User: How can a helical binder cover a site where aromatic and aliphatic side chains lie among charged groups and exposed backbone, when burying a polar atom costs it its water? The target is a nuclear transport factor 2 family protein from an unclassified Massilia.

Target: MPNHVPAEIADAEARLHEAMLASDLTVLDELIDHGLIFTNHLGQVFGKHDDLDTHRSGLLRLARMDPSEMRVVVDGDCAIVSVRVAVAGQFGRSPFSADLRYSRVWRRAPDGAWRLVAAHASEIRAPAP

Starting 70-residue minibinder: SIKEELEELLEEQIEELEDKMEEEIENNGGDSDDDDVRAINFRLFQEFQAVYIKFMRLIRRVEEEEERER

The predicted pose of the binder on its target:
């Protein structure tokens, strides 16, 4: 059965994207594990505080995060997500957009909440003609 | 204070980065549907975000040092 996405993981992913679009620090703080390892498509490594600082600054304003092609593997309290996300936004006064593929790892805490523990972004580009 | 000086430097760096990013995006063709232009502009955003993060990490280290010295 291709592409089964457990409801709890679909909800966590949707909440994450909604919080990023709103720069909702309370929800981001809830969803992101204190030990987050995020690697961007340039190979730079960031943590939870870096992500929260960027959203707190008001410099990053995301306008669009459109997920597609989501695949999930769940093994116990660990969920591995692969998802394509079309993003658009601004940093300061300057617009940007990209088509990204994220690998994300979620972990279910003893209290039952899923928290993001890892993420890695790759850029999807059309082949040159 | 050292913290206040760093915050002032960060504000100056942010203004410079925004001006530079606007100039480079305009030189690359502005807001474009061309995949190569979009990739370059997205890379510029990520590089400028990394500079901001570097400053915020430094500010946090100064704050932590000041708290330990109380």
């Amino acid at each position: 059965m291709p592409n089964h996405v457990p409801a709890e993981i679909a909800d966590a992913e949707a909440r994450l994207h909604e919080a990023m679009l709103a720069s909702d620090l309370t929800v981001l703080d809830e969803l992101i594990d204190h030990g987050l390892i995020f690697t961007n498509h340039l190979g730079q490594v960031f943590g939870k505080h870096d992500d929260l600082d960027t959203h707190r600054s008001g410099l990053l304003r995301l306008a669009r995060m459109d997920p597609s092609e989501m695949r999930v593997v769940v093994d116990g309290d660990c969920a591995i997500v692969s998802v394509r996300v079309a993003v658009a936004g601004q940093f300061g006064r300057s617009p940007f957009s990209a088509d990204l593929r994220y690998s994300r790892v979620w972990r279910r805490a003893p209290d039952g909440a899923w928290r993001l523990v890892a993420a890695h972004a790759s850029e999807i580009r059309a082949p040159a003609p | 204070s050292i913290k206040e000086e760093l915050e002032e430097l960060l504000e100056e760096q942010i203004e410079e980065l925004e001006d530079k990013m606007e100039e480079e995006i305009e030189n690359n063709g502005g807001d474009s549907d061309d995949d190569d232009v979009r990739a370059i502009n997205f890379r510029l955003f990520q590089e400028f975000q990394a500079v901001y993060i570097k400053f915020m990490r430094l500010i946090r280290r100064v704050e932590e040092e000041e708290e330990r010295e109380r």

Reply: The binder's second helix covers most of the site, while acids on its first helix meet target Arg93. All structures and outcomes here are computed predictions, untested by experiment.

User: Is L9R+Q49V+I53V worse at binding than the start?

Reply: No, it is predicted to be better, and becomes the parent for the next trial. On the second helix, Gln49 hydrogen-bonds to target Thr54; Val49 instead rests against target Phe46. Val53 keeps isoleucine's contacts with target Phe46 and Asp50, and position 9 stays off the interface. Nonpolar cover for that ring may help, though no mutation is isolated.

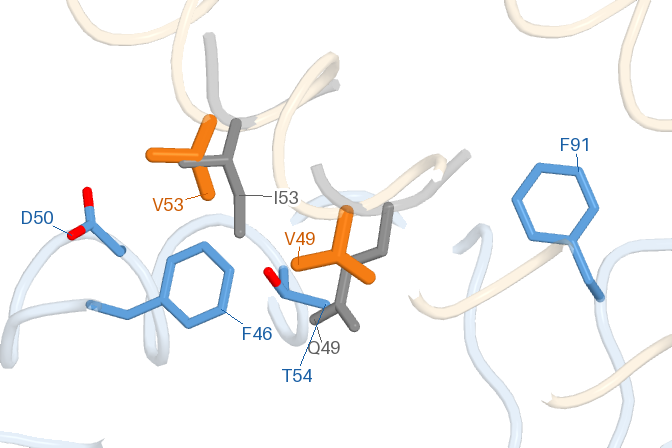
I53V and Q49V near target Phe46, Asp50, Thr54 and Phe91, with old side chains gray, new ones orange and target residues blue. Throughout, dashed lines are the polar contacts of just the one model drawn; the text counts only contacts that most of the models share.

User: Assume L17I+N41Y is introduced. Is binding predicted to drop?

Reply: Yes, sharply. In the parent, Leu17 touches target Phe91, while Asn41 hydrogen-bonds to the backbone of target Pro95 and touches Phe96. The variant cannot be placed reliably, so crowding by tyrosine is only a guess.

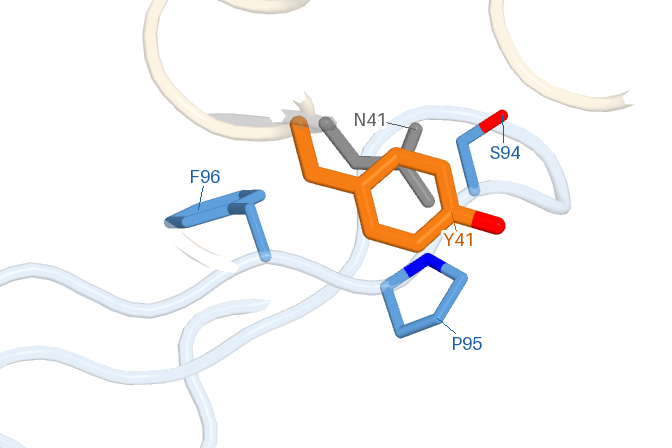
N41Y beside target Ser94, Pro95 and Phe96.

User: Would R38K+F48Y+R57K outcompete the parent?

Reply: No, it is predicted to lose. Lys38 lacks arginine's hydrogen bond to the backbone of target Phe96, and Tyr48 trades target Phe91 for Leu59. Lys57 preserves the salt bridge to target Asp50, so the other two mutations seem likelier causes.

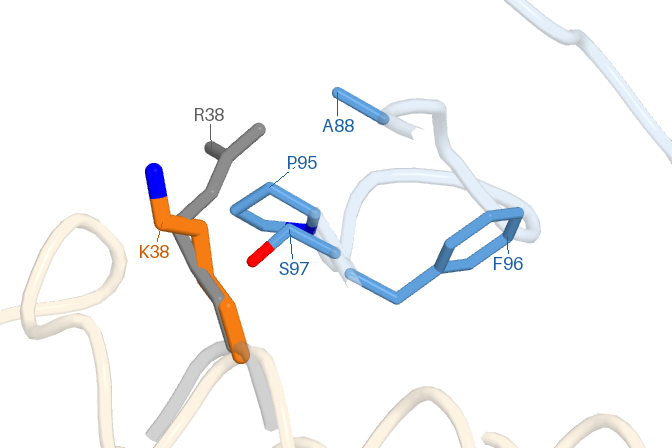
R38K beside target Pro95, Phe96 and Ser97.

User: Give a verdict on Q46F+A50G+Y52H: tighter, looser or the same?

Reply: Much looser, as modelled. The parent's Gln46 hydrogen-bonds to target Asn40, Ala50 touches target Phe46, and Tyr52 lies against target Asp53, Ser57 and Leu59. No dependable complex emerges for the variant. Glycine may weaken the helix, or phenylalanine may fit poorly.

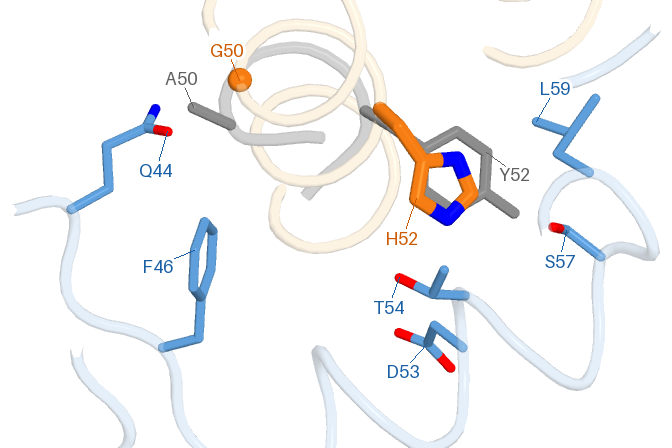
Y52H and A50G near target Phe46, Asp53, Ser57 and Leu59.

User: Is R43Y+F45V worse at binding than the parent?

Reply: No, it is predicted to be equivalent, and the parent stays. Tyr43 leans on target Leu42, which arginine only grazes. Val45 reaches the same target residues as phenylalanine, Leu60, Phe91 and Phe96, suggesting this patch accepts a smaller hydrophobic group.

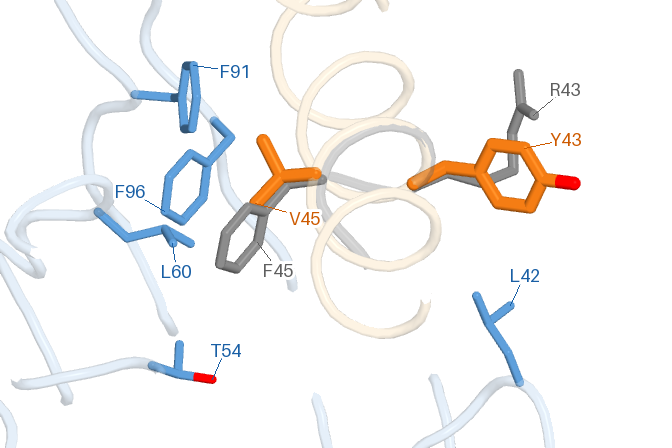
F45V and R43Y near target Leu42, Leu60, Phe91 and Phe96.

User: Suppose F48L+Y52F is introduced. Is binding predicted to drop?

Reply: No, it is predicted to rise, and this becomes the parent. Leu48 retains target Phe91. Phe52 keeps tyrosine's contacts and adds target Thr54 and Phe91, perhaps because a ring without a hydroxyl is easier to bury. On the first helix, Glu18 engages target Arg93 while binder Ile14 and Leu17 lose contacts. The credit belongs to the pair.

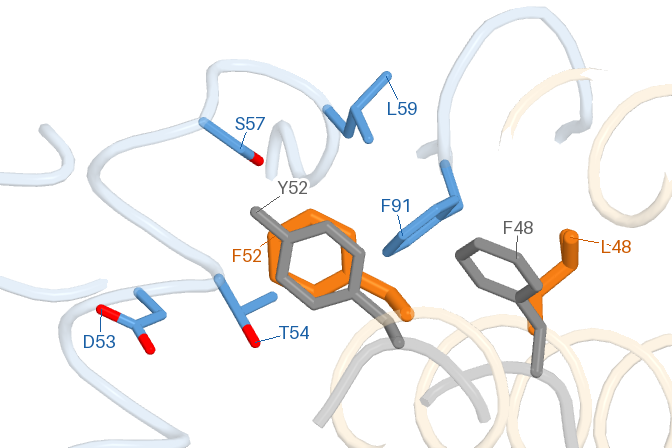
Y52F and F48L near target Asp53, Thr54, Leu59 and Phe91.

User: Would N41E+L44T+Q46V outcompete the parent?

Reply: Yes, it is expected to, and all three carry forward. Position 41, out of steady contact in this parent, reaches target Pro95 as glutamate, and Thr44 newly brushes target Ser94. Val46 keeps target His41 but gives up Leu42 and the hydrogen bond to Asn40. Binder Arg57 gains a hydrogen bond to the backbone of target Val45, so the helix may sit better overall.

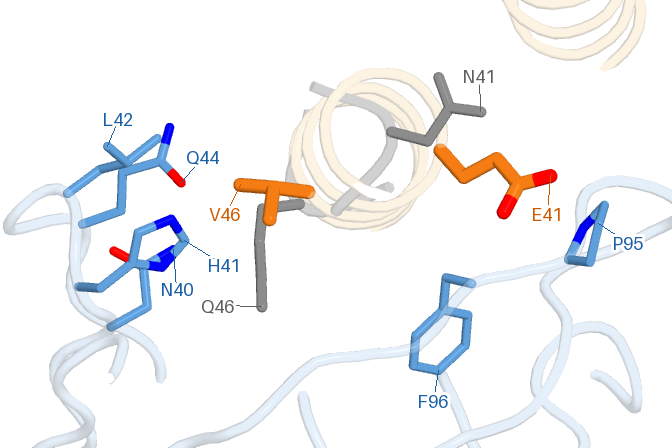
Q46V and N41E near target Asn40, His41, Leu42 and Pro95.

User: Is I2E+R70Q tighter, looser or the same?

Reply: The same, by prediction, so neither mutation is kept. These positions lie at the binder's ends, without lasting target contact before or after.

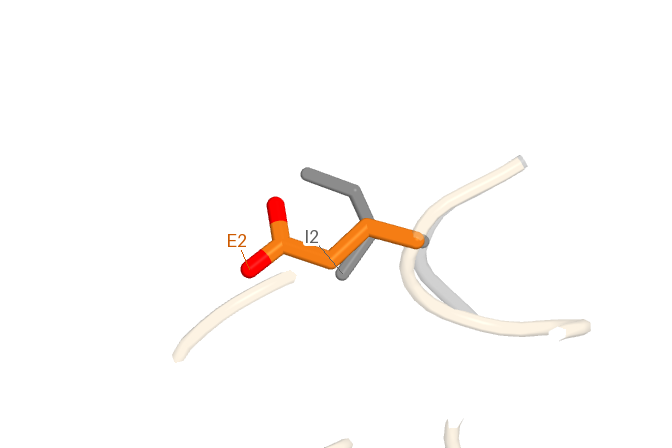
I2E, with no target residue close enough to draw.

User: Is E12S+E23A+V51T worse at binding?

Reply: No, it is computed to be equivalent, and the parent stands. Positions 12 and 23 on the first helix and 51 on the second do not engage the target in either form. Binder Val49 loses target Phe46 without evident cost.

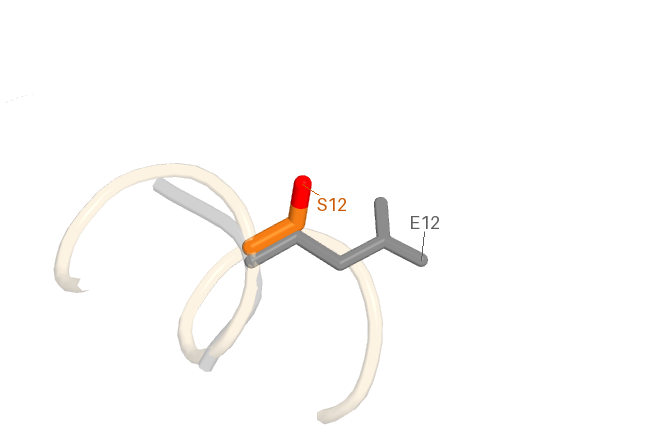
E12S, with no target residue within drawing range.

User: Assume E41D+V53L+R60N. Is binding predicted to drop?

Reply: Yes, steeply, with no trustworthy bound arrangement. The parent's Glu41 touches target Pro95, Val53 meets target Phe46 and Asp50, and Arg60 rests on target His49 while pairing with Asp53. Asparagine cannot form that salt bridge, and leucine's different branching may fit badly, but the causes cannot be separated.

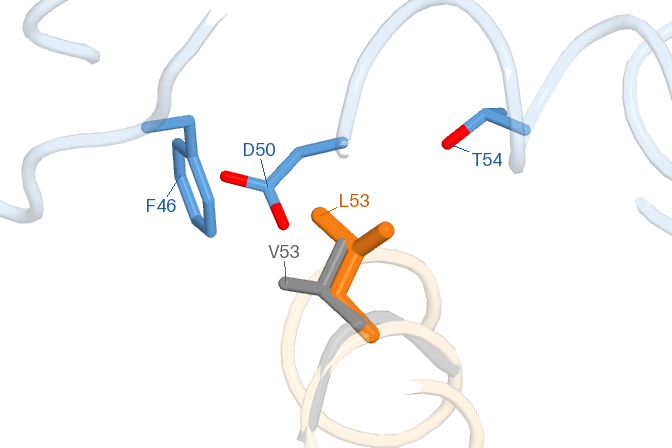
V53L near target Phe46, Asp50 and Thr54.

User: Would E5R+D36L+F45V outcompete the parent?

Reply: Plausibly not; they are modelled as evenly matched, and the parent remains. Positions 5 and 36 have no stable partner either way. Val45 exchanges target Leu60 for Ser94 while keeping Phe91 and Phe96, which may be cover enough.

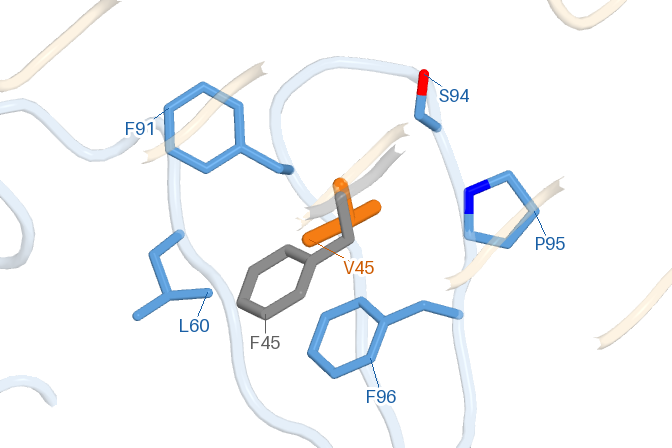
F45V near target Leu60, Phe91, Ser94 and Phe96.

User: What is the verdict on E41V+A50S+F52H?

Reply: Far looser, by prediction. Val41 shifts from target Pro95 to Phe96, and Ser50 hydrogen-bonds to target Gln44, which alanine only skims. His52 keeps target Leu59 and Phe91 but loses Asp53, Thr54 and Ser57. Burying two more polar groups may be costly in this combination, but histidine alone cannot be blamed.

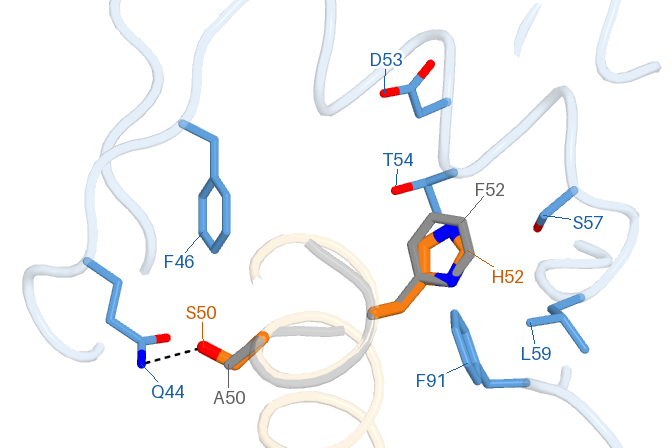
F52H and A50S near target Gln44, Thr54, Leu59 and Phe91.

User: Is R38Q+F45Y+L48F worse at binding?

Reply: Yes, it is predicted to be worse. Gln38 still hydrogen-bonds to target Ser97, now through that residue's backbone. Tyr45 keeps phenylalanine's partners, and Phe48 adds target Ser94 to Phe91. The contacts do not explain the decline, though a hydroxyl in the hydrophobic patch could contribute.

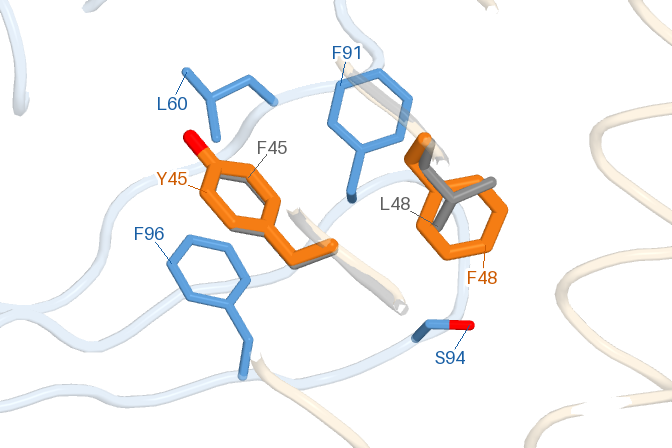
F45Y and L48F near target Leu60, Phe91, Ser94 and Phe96.

User: With D34P+F45V, is binding predicted to drop?

Reply: No, it is predicted to stay level, leaving the parent in place. Position 34 remains off the target, near the second helix's start, where proline is often tolerated. Val45 again swaps target Leu60 for Ser94 and holds both aromatic rings.

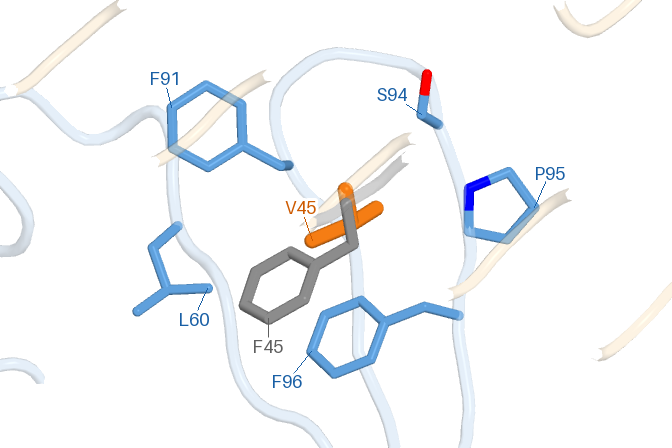
F45V beside target Leu60, Phe91, Ser94 and Phe96.

User: Would E41Q+V46L+F55G outcompete the parent?

Reply: Probably not; a tie is predicted, and nothing carries forward. Gln41 keeps target Pro95 and adds Phe96, suggesting the negative charge is dispensable. Leu46 moves from target His41 to Leu42, and position 55 makes no sustained contact as either residue.

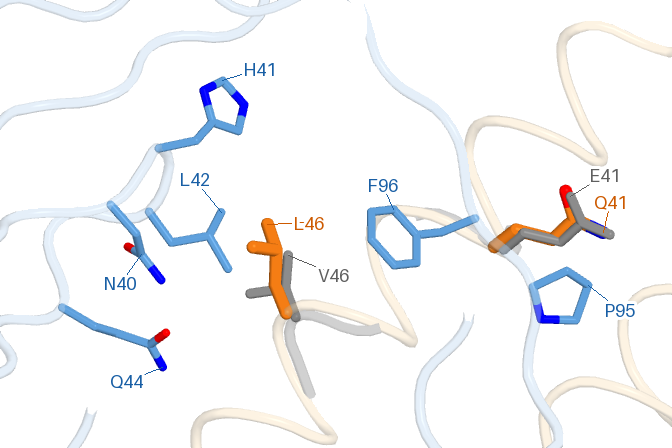
V46L and E41Q near target His41, Leu42, Pro95 and Phe96.

User: Tighter, looser or the same for E15K+E22K?

Reply: The same, as modelled, so the parent stays. Glu15 grazes target Arg93 and Glu22 forms a salt bridge with it; neither lysine keeps contact, and binder Asp19 loses its bridge too. These charge pairs may be worth little because water competes for them.

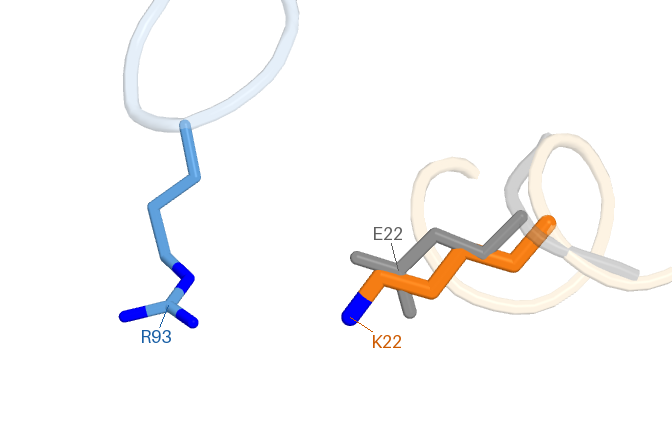
E22K near target Arg93.

User: Is K54A+L58E worse at binding?

Reply: No, it is predicted to be equivalent, and is not adopted. Both positions are on the second helix, but neither the old nor the new side chains engage the target.

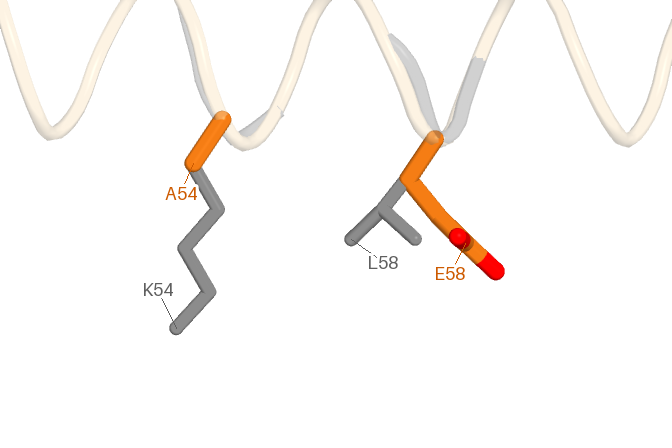
K54A and L58E, with no target residue near enough to show.

User: Assume F45V+V46T+F52H. Is binding predicted to drop?

Reply: No, it is predicted to hold level, and the parent is retained. Val45 again trades target Leu60 for Ser94. Thr46 adds a hydrogen bond to target His41 and contact with Leu42, while His52 keeps only target Phe91. The new bond may offset lost packing; in any case, histidine's effect cannot be judged apart from the accompanying mutations.

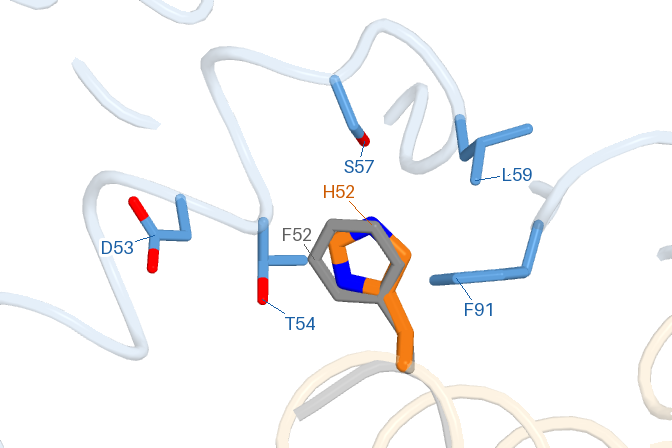
F52H near target Asp53, Thr54, Ser57, Leu59 and Phe91.

User: Which design is best overall?

Reply: The one carrying L9R+Q49V+I53V, F48L+Y52F and N41E+L44T+Q46V. It is predicted to bind far better than the start, with a confidently modelled interface.

Final sequence: SIKEELEERLEEQIEELEDKMEEEIENNGGDSDDDDVRAIEFRTFVELVAVFVKFMRLIRRVEEEEERER

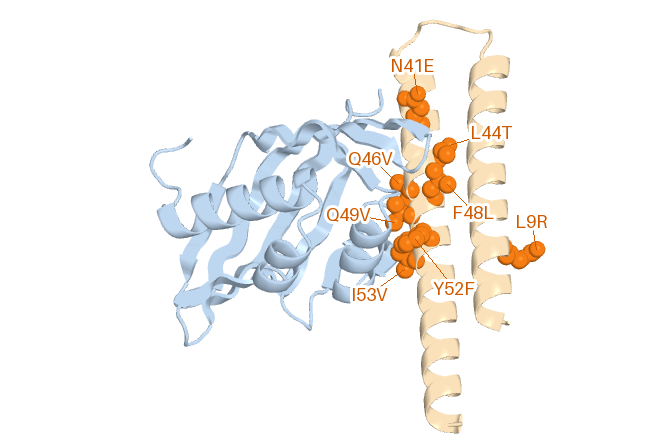
The final complex, with the target pale blue, the binder pale orange and side chains that differ from the start as orange spheres.

User: What does this target want from a binder?

Reply: The predictions favor a hydrophobic stripe along the second helix. Binder Phe42 meets target His41, Ala98 and Leu100, though it is never varied. Phenylalanine or valine at 45, Leu48 and Phe52 gather around target Phe91, Val49 and Val53 cover target Phe46, and valine, leucine or threonine at 46 suits the target's His41–Leu42 loop.

Polar contacts flank the stripe: binder Arg38 bonds to target Ser97, and binder Arg57 and Arg60 pair with target Asp50 and Asp53. The bridges from binder Asp19 and Glu22 look dispensable, and positions off the interface tolerate change.

The predictions disfavor combinations that put tyrosine at 41, 45 or 48, phenylalanine at 46, glycine or serine at 50, or leucine at 53, or that replace those arginines. Each caution comes from mutations made together, so none establishes the effect of a single residue.